# Antibody Mutations Against a T9SS Type A Sorting Domain-Containing Protein

The target is a T9SS type A sorting domain-containing protein, numbered from its first residue: MYELSQNYPNPFNPTTTLSYAIPRSGDVTLIIYNILGEEIISLVNEFKSAGRYEITWDASAQSSGIYFYRLKSGDFEETKKMVLLK

The starting binder is an antibody Fv, with heavy chain (H:) and light chain (L:) each numbered sequentially: VH: QVQLVQSGAEVKKPGASVKVSCKASGYYRRNYIQSWVRQAPGQGIEWMGWIARDIDVGNYAQKVQGRVTMTTDRSTSTAYMDLRSLRSDDTAVYYCARGQNKRDKKGGKVANRYVWGQGTTVTVSS VL: DVVMTQSPLSLPVTLGQPASISCRSSQSYLYSSGQKSLNWFQQRPGQSPRRLIYKNSRRDSGVPDRFSGSGSGTDFTLKISRVEAEDVGFYYCMQPPQDYLTFGGGTKVEIK

Predicted starting complex, target first:
Amino acid sequence: MYELSQNYPNPFNPTTTLSYAIPRSGDVTLIIYNILGEEIISLVNEFKSAGRYEITWDASAQSSGIYFYRLKSGDFEETKKMVLLK
Amino acid sequence: QVQLVQSGAEVKKPGASVKVSCKASGYYRRNYIQSWVRQAPGQGIEWMGWIARDIDVGNYAQKVQGRVTMTTDRSTSTAYMDLRSLRSDDTAVYYCARGQNKRDKKGGKVANRYVWGQGTTVTVSS
Amino acid sequence: DVVMTQSPLSLPVTLGQPASISCRSSQSYLYSSGQKSLNWFQQRPGQSPRRLIYKNSRRDSGVPDRFSGSGSGTDFTLKISRVEAEDVGFYYCMQPPQDYLTFGGGTKVEIK
Repeated sequence: MYELSQNYPNPFNPTTTLSYAIPRSGDVTLIIYNILGEEIISLVNEFKSAGRYEITWDASAQSSGIYFYRLKSGDFEETKKMVLLK
Repeated sequence: QVQLVQSGAEVKKPGASVKVSCKASGYYRRNYIQSWVRQAPGQGIEWMGWIARDIDVGNYAQKVQGRVTMTTDRSTSTAYMDLRSLRSDDTAVYYCARGQNKRDKKGGKVANRYVWGQGTTVTVSS
Repeated sequence: DVVMTQSPLSLPVTLGQPASISCRSSQSYLYSSGQKSLNWFQQRPGQSPRRLIYKNSRRDSGVPDRFSGSGSGTDFTLKISRVEAEDVGFYYCMQPPQDYLTFGGGTKVEIK
């Protein structure tokens, strides 16, 4: 089952953990966007085996505010909101 | 490259509603956050809100809070802004806008652009 | 809420001469001082806005290098090194603090 979990902690300062699962091996992207829709960073952009994954994002260079993270693999696309509170 | 194509001009009476559409066309997809602004005749740019396509999360400017609904239709790549209880001071050109991220053909660099629709004139008059 | 104040409101310029537009925010992001979030937009007469600058000083794709942005904290500047006829129009600064967008009031650039 594809899954994109809510980041933890949320709100966060300045680090948070993003967790996801993919049921089939394939190319995976996990990209963070600001409220203008601009890409901040690509945390994952590679081929991955089926499994569950975690990755930490350090947002020390960013201002407080709302950010989005988006998982894409095959036909699966999901976006969630996170709140940076410095 | 993405183009944002908006619906045509509207003339409305006070108390009516208007629904402006903004369709992303061209060979692109990615960014799912859509912003809306308006510009009254002879005035500056006023932010109205943004909406994140997949999660029905957004934020509206306080001046229009309670009268505006922003939605998206994933199947048609179209965003909508529905403004209700129109008043004469809602007369403006309405724009949709969004960021566009494009990697080079090696997938390394991100080319940043900010794309605007052509504008939709909404006139509210008796 | 953050308020963006531009000066001057009107800027008559001579072709080929430099021009400078200021933008001041009512708050710095005290907890993220070094944040680069200032955008500049150009709106030619009768047209949609077009982004010139993002992250304080980065040019958007296709923007001529005669446009440059600078500044940090609360004080920001857009410069046009040599004004051309097509530069006539309105210029707006913008920041996206927290969860909203806030635009400056605009600066009209006109010849003479």

Every structure and every outcome below is a computer prediction, and no experiment stands behind any of them.

1. What happens when H:Ile55Glu, H:Arg103Asn and L:Ser32Trp go into the starting design together? The trio is predicted to destabilize the complex by a large margin, so the start remains the running best. H:Ile55, in CDR-H2, packs on the target's Phe68, Thr79 and Lys80; H:Arg103, in CDR-H3, forms a salt bridge with the target's Glu39; L:Ser32, in CDR-L1, only grazes Lys86. The mutant has no reliable modelled pose, so its new contacts are unknown. One likely cost is the lost charge pairing with Glu39.

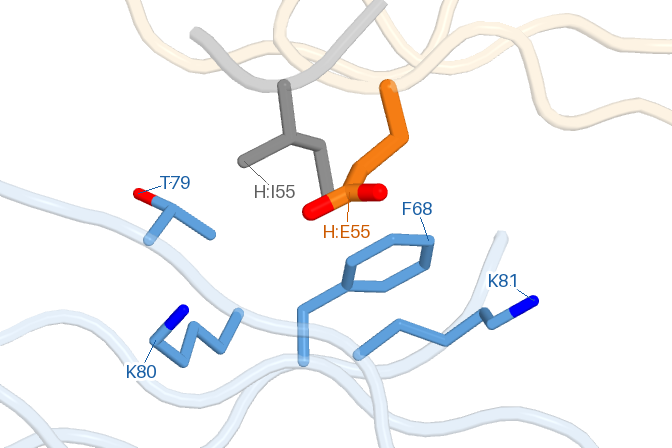
Close-up of H:Ile55Glu beside the target's Phe68, Thr79, Lys80 and Lys81, with the old side chain gray, the new one orange and the target's residues blue. The close-ups each come from a single predicted structure, whose polar contacts are dashed; the discussion ignores those that don't recur across predictions.

2. Can H:Tyr32Leu (CDR-H1), H:Ala52Pro (CDR-H2) and L:Tyr31Lys (CDR-L1) improve on the start? They are computed to be neutral, and the running best stands. H:Tyr32 hydrogen-bonds to and packs on the target's Arg70; H:Leu32 loses that bond but packs on Tyr33, Phe68, Arg70 and Thr79. H:Pro52 stays against Phe68, as H:Ala52 did, while L:Lys31 gives up the tyrosine's packing on Lys86. Gains and losses perhaps cancel.

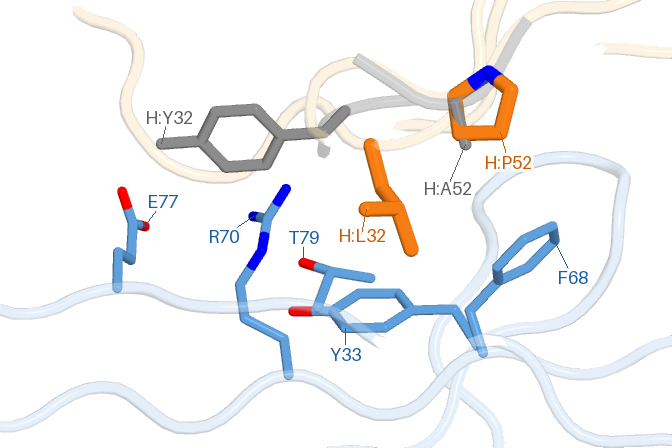
Close-up of H:Tyr32Leu and H:Ala52Pro near the target's Tyr33, Phe68, Arg70, Glu77 and Thr79.

3. What do H:Asn31Phe (CDR-H1), H:Asp54Asn (CDR-H2) and L:Tyr100Ser (CDR-L3) do to the start? Together they are predicted to stabilize the complex greatly, and all three are carried forward in the new running best. H:Asn31 has no steady contact, whereas H:Phe31 packs on the target's Tyr33, Phe68, Arg70 and Thr79. H:Asp54 gives up a salt bridge with Arg70, but also sits uncomfortably near the like-charged Glu77; H:Asn54 touches nothing steadily. L:Ser100, like the tyrosine, only brushes Ile35. The new aromatic surface probably helps, though the three mutations are never separated.

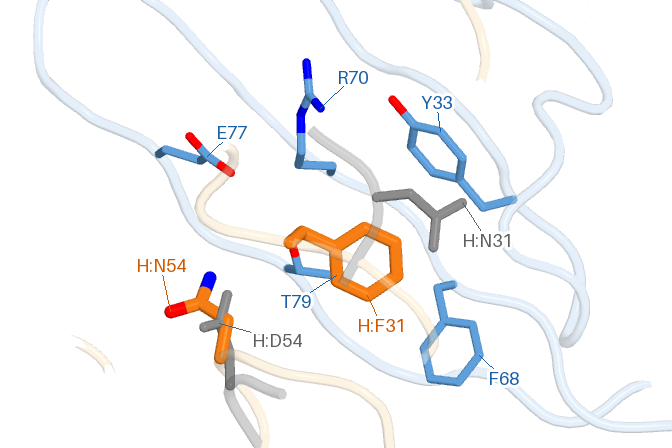
Close-up of H:Asn31Phe and H:Asp54Asn near the target's Tyr33, Phe68, Arg70, Glu77 and Thr79, with the old binder laid onto the new pose.

4. How does the running best respond to H:Val57Ile (CDR-H2), H:Gly99Ile (CDR-H3) and L:Asp99Gly (CDR-L3)? The combination is computed to be unfavorable, and is not kept. H:Ile57 still packs on the target's Lys81. H:Ile99 packs on Leu36, Gly37 and Glu38 but loses the glycine's backbone-to-backbone hydrogen bond with Leu36. L:Asp99 packs on Gly65 and Ile66 and hydrogen-bonds to Ile66's backbone; L:Gly99, with no side chain to do this, merely grazes Ile35, a plausible part of the cost.

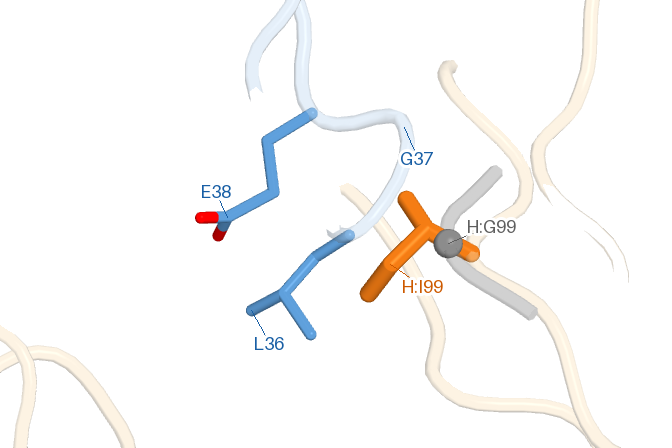
Close-up of H:Gly99Ile beside the target's Leu36, Gly37 and Glu38.

5. What if H:Arg30Tyr and H:Phe31Leu, both in CDR-H1, are joined by L:Asp99Gln in CDR-L3? The result is predicted to destabilize the complex severely, leaving the running best in place. H:Arg30 hydrogen-bonds to the backbone of the target's Asp75 and packs on Glu77, and H:Phe31 and L:Asp99 hold the contacts already described. In the mutant the binder shifts, and none of the three new residues keeps a steady contact. Losing arginine's positive charge near Glu77 may contribute.

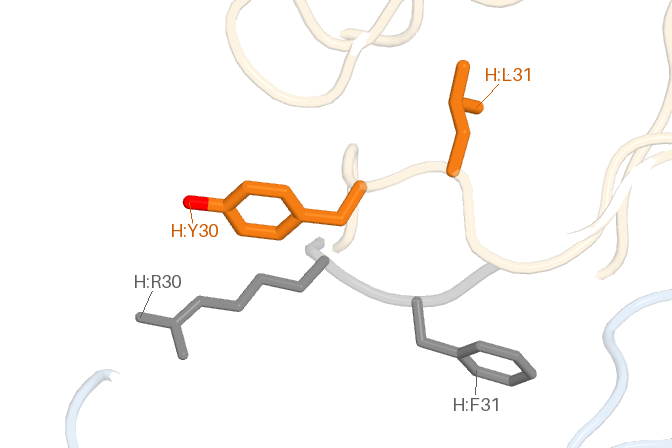
Close-up of H:Phe31Leu and H:Arg30Tyr, with the old binder laid onto the new pose and no target residue close enough to be drawn.

6. Do H:Phe31Tyr, H:Ile33Leu (both CDR-H1) and H:Val57Phe (CDR-H2) suit the running best? They are computed to be strongly unfavorable, and are dropped. H:Tyr31 loses all of the phenylalanine's steady contacts. H:Ile33 packs on the target's Ile35, Leu36, Gly37 and Phe68, but H:Leu33 keeps only Ile35 and Phe68. H:Phe57 holds on to Lys81, and H:Arg53 gains a salt bridge with Glu77. Tyrosine's added hydroxyl may fit poorly where a greasy ring was packed.

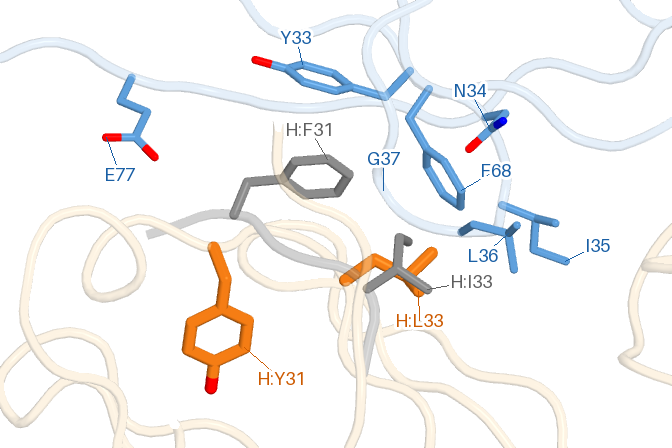
Close-up of H:Ile33Leu and H:Phe31Tyr near the target's Tyr33, Asn34, Ile35, Leu36, Gly37, Phe68 and Glu77.

7. What follows from H:Asn101Tyr and H:Tyr114Ile in CDR-H3, with L:Asp99Met in CDR-L3? This trial is predicted to destabilize the complex, and the running best is unchanged. H:Asn101 hydrogen-bonds to the backbone of the target's Gly37; H:Tyr101 instead hydrogen-bonds to Tyr33 and Arg70 and packs on Tyr33. H:Ile114 preserves the tyrosine's packing on Leu36. L:Met99 still packs on Ile66, but its nonpolar side chain cannot replace the aspartate's hydrogen bond, which may matter.

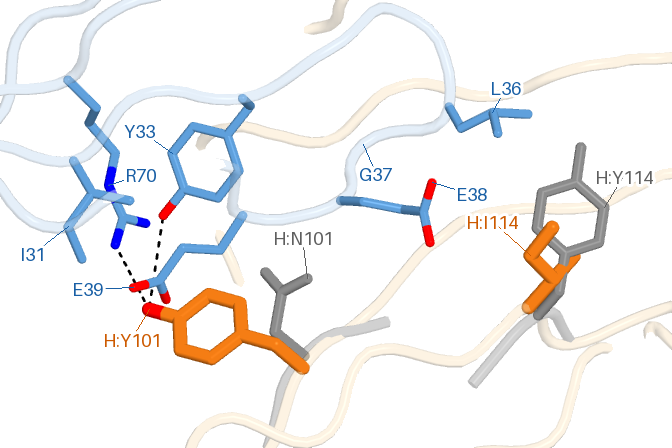
Close-up of H:Asn101Tyr and H:Tyr114Ile near the target's Ile31, Tyr33, Leu36, Gly37, Glu38, Glu39 and Arg70.

8. Could H:Ile55Ser and H:Val57Asp in CDR-H2, plus L:Ser100Tyr in CDR-L3, be an improvement? The set is computed to be unfavorable, so none of it carries forward. H:Ile55 packs on the target's Phe68 and Thr79, while H:Ser55 barely reaches Phe68. H:Asp57 keeps the valine's contact with Lys81, adds a salt bridge to it and packs on Phe68. L:Tyr100 still only brushes Ile35. Serine's small, polar side chain probably makes a poor partner for Phe68, and the new salt bridge does not rescue the trio.

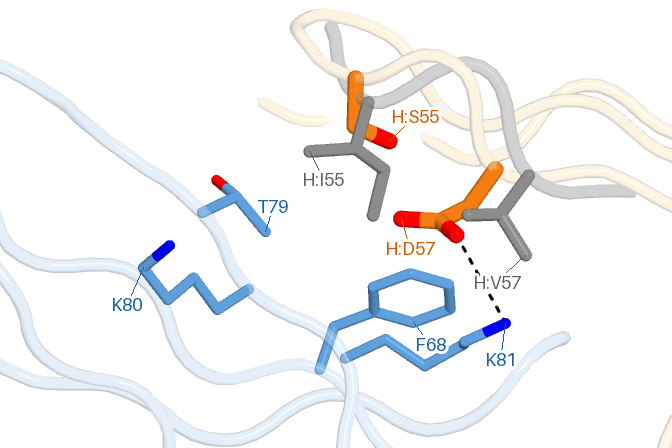
Close-up of H:Val57Asp and H:Ile55Ser near the target's Phe68, Thr79, Lys80 and Lys81.

9. What is the effect of H:Trp50Met (CDR-H2) with L:Asp99Asn and L:Ser100Glu (CDR-L3)? A large loss: the trio is predicted to destabilize the complex, and the running best holds. H:Trp50 packs on the target's Ile35, Ile66 and Phe68; H:Met50 loses Ile66. L:Asn99 barely touches Ile35, Gly65 and Ile66, without the aspartate's hydrogen bond, and L:Glu100 stays marginal. H:Phe31 also loses Phe68. Methionine's lack of a broad aromatic surface may be one cause.

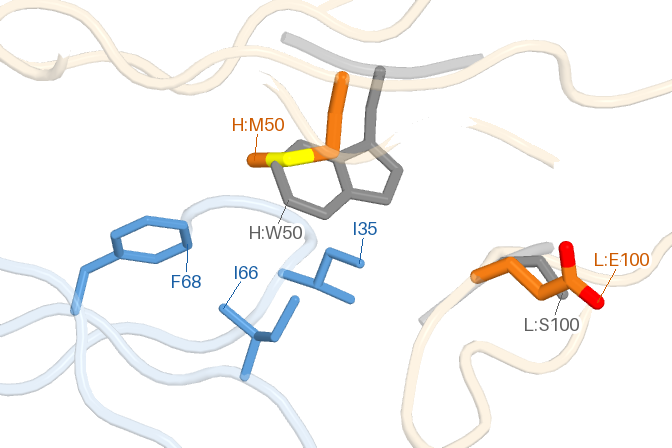
Close-up of H:Trp50Met and L:Ser100Glu beside the target's Ile35, Ile66 and Phe68.

10. How do H:Phe31Leu (CDR-H1), L:Gln35Leu (CDR-L1) and L:Leu101Trp (CDR-L3) fare together? They are computed to be highly unfavorable, and the running best survives. Before the change, H:Phe31 covers the target's Tyr33, Phe68, Arg70 and Thr79, L:Gln35 packs on Ser63, and L:Leu101 packs on Leu36. No trustworthy pose shows what replaces these contacts. Leucine's missing aromatic ring is a possible factor at H:31.

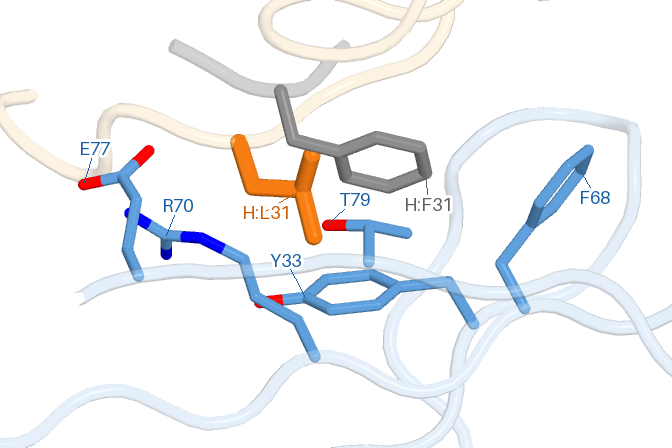
Close-up of H:Phe31Leu near the target's Tyr33, Phe68, Arg70, Glu77 and Thr79.

11. Is there room for H:Ile33Trp (CDR-H1), H:Asn101Arg (CDR-H3) and L:Ser100Phe (CDR-L3)? The three are predicted to destabilize the complex by a wide margin, and are set aside. H:Ile33 packs on the target's Ile35, Leu36, Gly37 and Phe68, H:Asn101 hydrogen-bonds to Gly37's backbone, and L:Ser100 hardly contacts Ile35. The mutant's pose is too uncertain to read, but tryptophan may simply be too large for isoleucine's place.

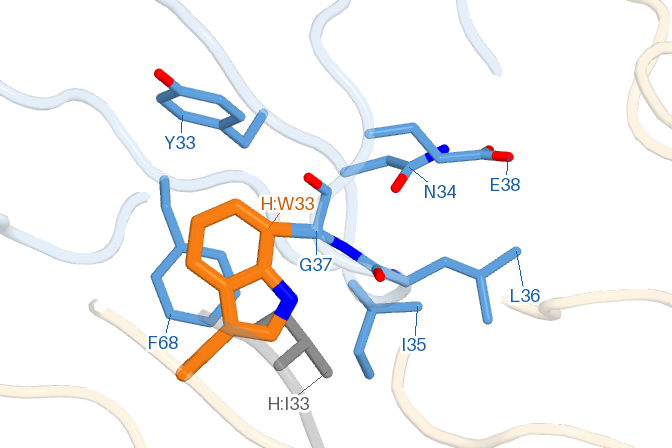
Close-up of H:Ile33Trp near the target's Tyr33, Asn34, Ile35, Leu36, Gly37, Glu38 and Phe68.

12. What do H:Trp50Val (CDR-H2), L:Met94Arg and L:Asp99Val (both CDR-L3) change? Much for the worse: the trio is computed to be strongly unfavorable, and the running best stays. The binder shifts. H:Val50 retains the target's Ile35 and Phe68 but loses Ile66, L:Arg94 still packs on Leu36, and L:Val99 makes only glancing contacts. H:Arg53 and H:Arg74 gain salt bridges with Glu77, yet these do not offset the loss. Valine's much smaller surface probably hurts at H:50.

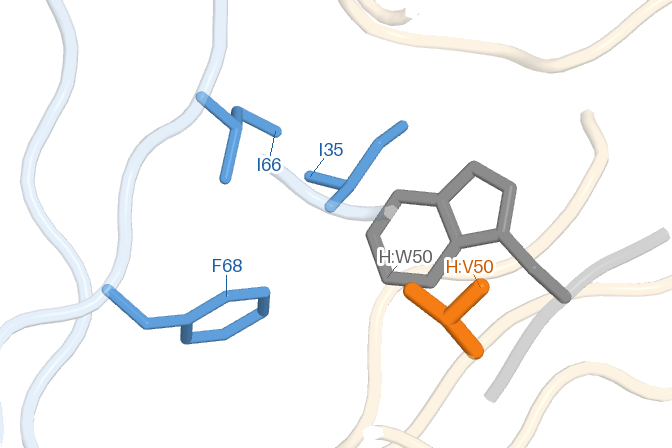
Close-up of H:Trp50Val beside the target's Ile35, Ile66 and Phe68.

13. Will H:Ile33Tyr (CDR-H1), H:Gly99Val and H:Tyr114Glu (both CDR-H3) be tolerated? They are predicted to destabilize the complex heavily, so the running best does not move. At stake are H:Ile33's packing on the target's Ile35, Leu36, Gly37 and Phe68, H:Gly99's backbone pairing with Leu36, and H:Tyr114's packing on Leu36. With no dependable pose, the new contacts are unknown. Placing a charged glutamate against greasy Leu36 is one likely problem.

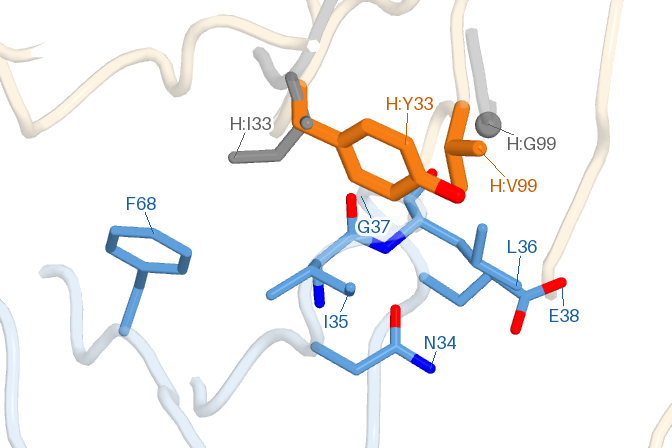
Close-up of H:Ile33Tyr and H:Gly99Val near the target's Asn34, Ile35, Leu36, Gly37, Glu38 and Phe68, with the variant laid onto the earlier design's pose.

14. What do the modest-looking swaps H:Asn112Thr (CDR-H3), L:Ser32Asn (CDR-L1) and L:Leu101Thr (CDR-L3) do? They are computed to be very unfavorable, and the running best remains. H:112 is marginal before and after. L:Ser32 hydrogen-bonds to the target's Lys86, while L:Asn32 only grazes Gln62, Ser63, Ser64 and Lys86. L:Leu101 packs on Leu36; L:Thr101 barely touches it or Ile35. Threonine's smaller, more polar side chain plausibly weakens that greasy contact.

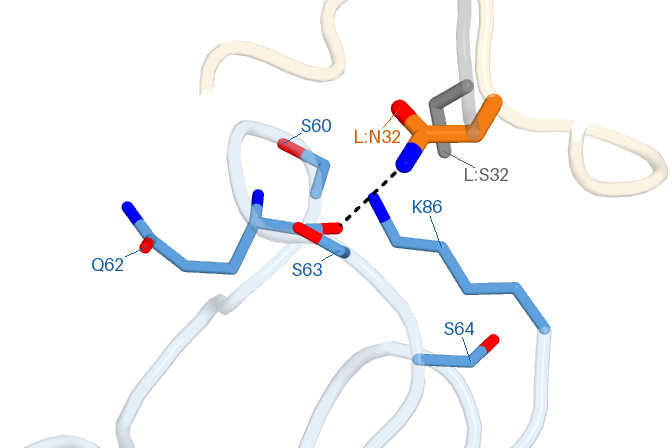
Close-up of L:Ser32Asn near the target's Ser60, Gln62, Ser63, Ser64 and Lys86.

15. Do larger aromatics help, as H:Val57Trp (CDR-H2), H:Gly99Phe (CDR-H3) and L:Asp99Tyr (CDR-L3)? This trial is predicted to destabilize the complex, and the running best is kept. H:Trp57 packs on the target's Ile66 as well as Lys81. H:Phe99 packs on Gly37 and Glu38 but loses the backbone bond with Leu36, and L:Tyr99 keeps only Ile66. Elsewhere L:Arg51 loses its salt bridge with Glu38, and that lost charge pairing may add to the cost.

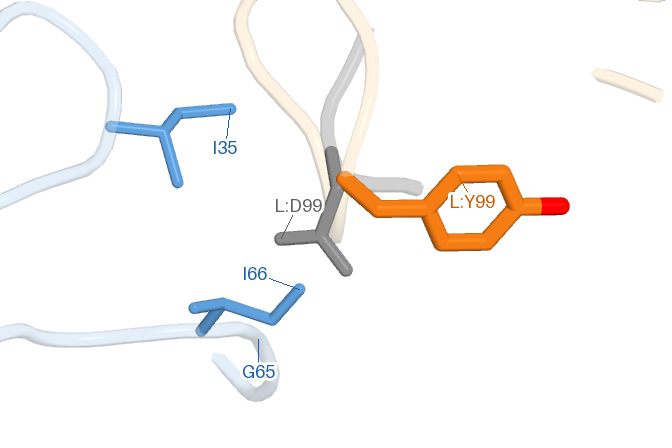
Close-up of L:Asp99Tyr beside the target's Ile35, Gly65 and Ile66.

16. What about H:Asn54Gln (CDR-H2), H:Gly99Ala (CDR-H3) and L:Pro96Asn (CDR-L3)? They are computed to be favorable, and all three join the new running best. H:Asn54 has no steady contact, while H:Gln54 hydrogen-bonds to the target's Thr79. H:Ala99 trades the backbone bond with Leu36 for packing on Gly37 and Glu38. L:Asn96 packs on Ile35 and Leu36, where proline barely touched Ile35. L:Asp99 loses its hydrogen bond, so the gain is not uniform. Glutamine's extra length may help it reach Thr79.

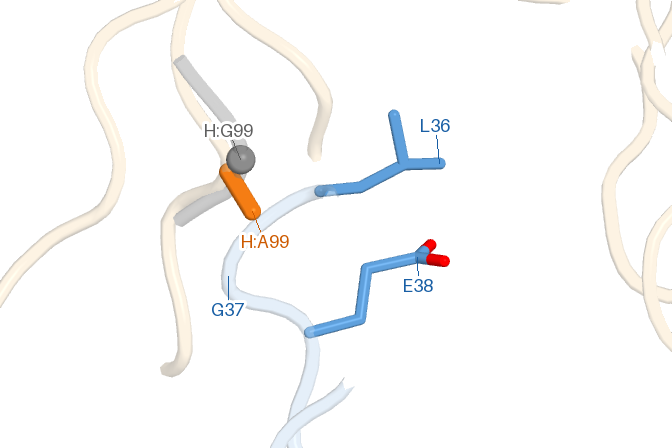
Close-up of H:Gly99Ala beside the target's Leu36, Gly37 and Glu38.

17. Does the running best gain from H:Arg29Asp, H:Ile33Val (both CDR-H1) and L:Gly34Ser (CDR-L1)? The predicted change is negligible, and the running best stays as it is. H:Arg29 sits near the like-charged Arg70 of the target; H:Asp29 forms a salt bridge with it instead. H:Val33 keeps all the isoleucine's contacts, and L:Ser34 merely grazes Ala61 and Ser63. The contacts do not show why the new salt bridge brings no net gain.

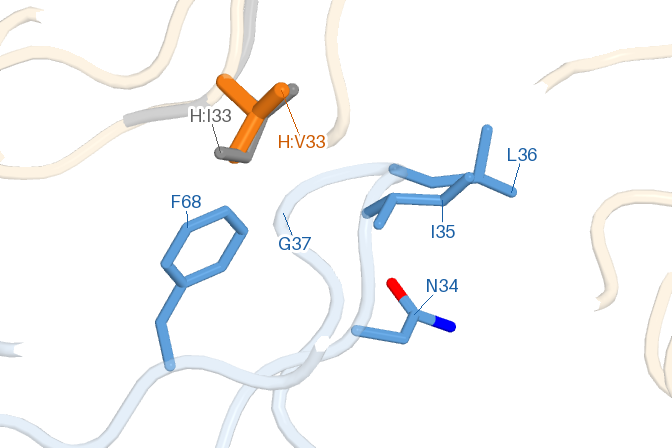
Close-up of H:Ile33Val near the target's Asn34, Ile35, Leu36, Gly37 and Phe68.

18. How do H:Phe31Tyr (CDR-H1), H:Asn101Asp (CDR-H3) and L:Tyr31Phe (CDR-L1) behave? As a group they are predicted to destabilize the complex greatly, and are not adopted. H:Tyr31 keeps the target's Tyr33, Arg70 and Thr79 but loses Phe68. H:Asn101 hydrogen-bonds to the backbones of Gly37 and Glu39 and packs on Glu38; H:Asp101 loses all this and sits near Glu39, where like charges probably repel. L:Phe31 does gain packing on Lys86.

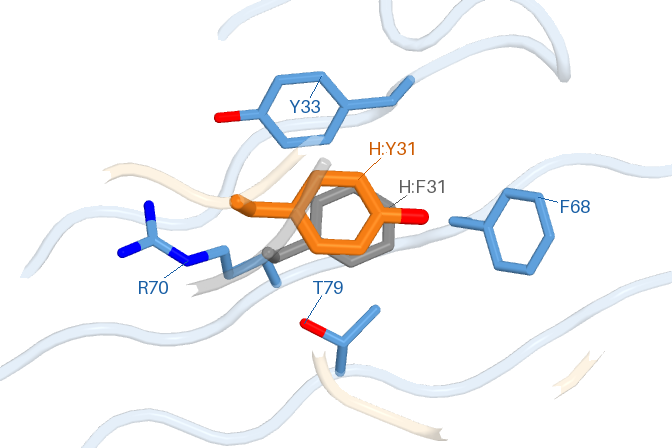
Close-up of H:Phe31Tyr near the target's Tyr33, Phe68, Arg70 and Thr79.

The overall best is the design from trial 16, predicted to be far better than the start. It carries H:Asn31Phe, H:Asp54Gln, H:Gly99Ala, L:Pro96Asn and L:Tyr100Ser: VH: QVQLVQSGAEVKKPGASVKVSCKASGYYRRFYIQSWVRQAPGQGIEWMGWIARQIDVGNYAQKVQGRVTMTTDRSTSTAYMDLRSLRSDDTAVYYCARAQNKRDKKGGKVANRYVWGQGTTVTVSS VL: DVVMTQSPLSLPVTLGQPASISCRSSQSYLYSSGQKSLNWFQQRPGQSPRRLIYKNSRRDSGVPDRFSGSGSGTDFTLKISRVEAEDVGFYYCMQNPQDSLTFGGGTKVEIK

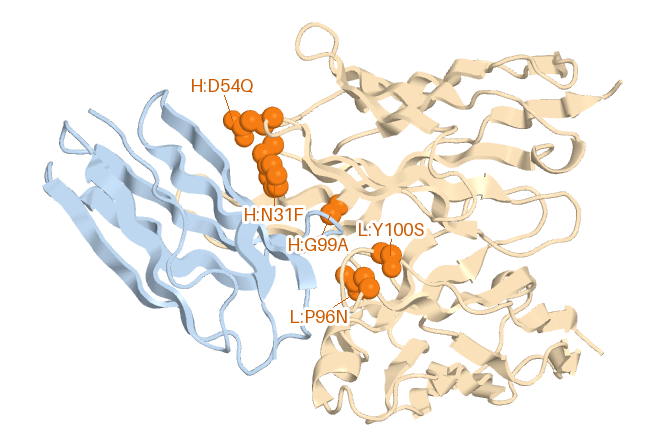
The whole final complex, with the target pale blue, the binder pale orange and the side chains that differ from the start shown as orange spheres.

What does this target want from a binder? The predictions favor a greasy core over its Ile35, Leu36, Ile66 and Phe68. They favor phenylalanine at H:31, tryptophan at H:50 and isoleucine at H:55; the replacements tried there all came in losing trials, though always with other mutations. H:33 seems to want a compact branched side chain: valine is level with isoleucine, while trials with leucine, tyrosine or tryptophan lose. On the light chain, leucine at L:101 and asparagine at L:96 cover Ile35 and Leu36.

Around that core, polar contacts matter. Arginines at H:103 and L:51 pair with the target's acidic Glu39 and Glu38, asparagine at H:101 reaches the backbone nearby, and glutamine at H:54 reaches Thr79. H:99 appears to favor something small, since alanine is in a winning trial and isoleucine, valine and phenylalanine are in losing ones. Aspartate at L:99 is best left alone: all six replacements sit in losing trials, although the final design does without its hydrogen bond, so the reason remains open.

The predictions advise against negative charge near Glu38 and Glu39, polar or charged side chains facing Phe68 and Leu36, and shrinking the tryptophan at H:50. They also caution against chasing salt bridges for their own sake: several appear in trials that bring no gain.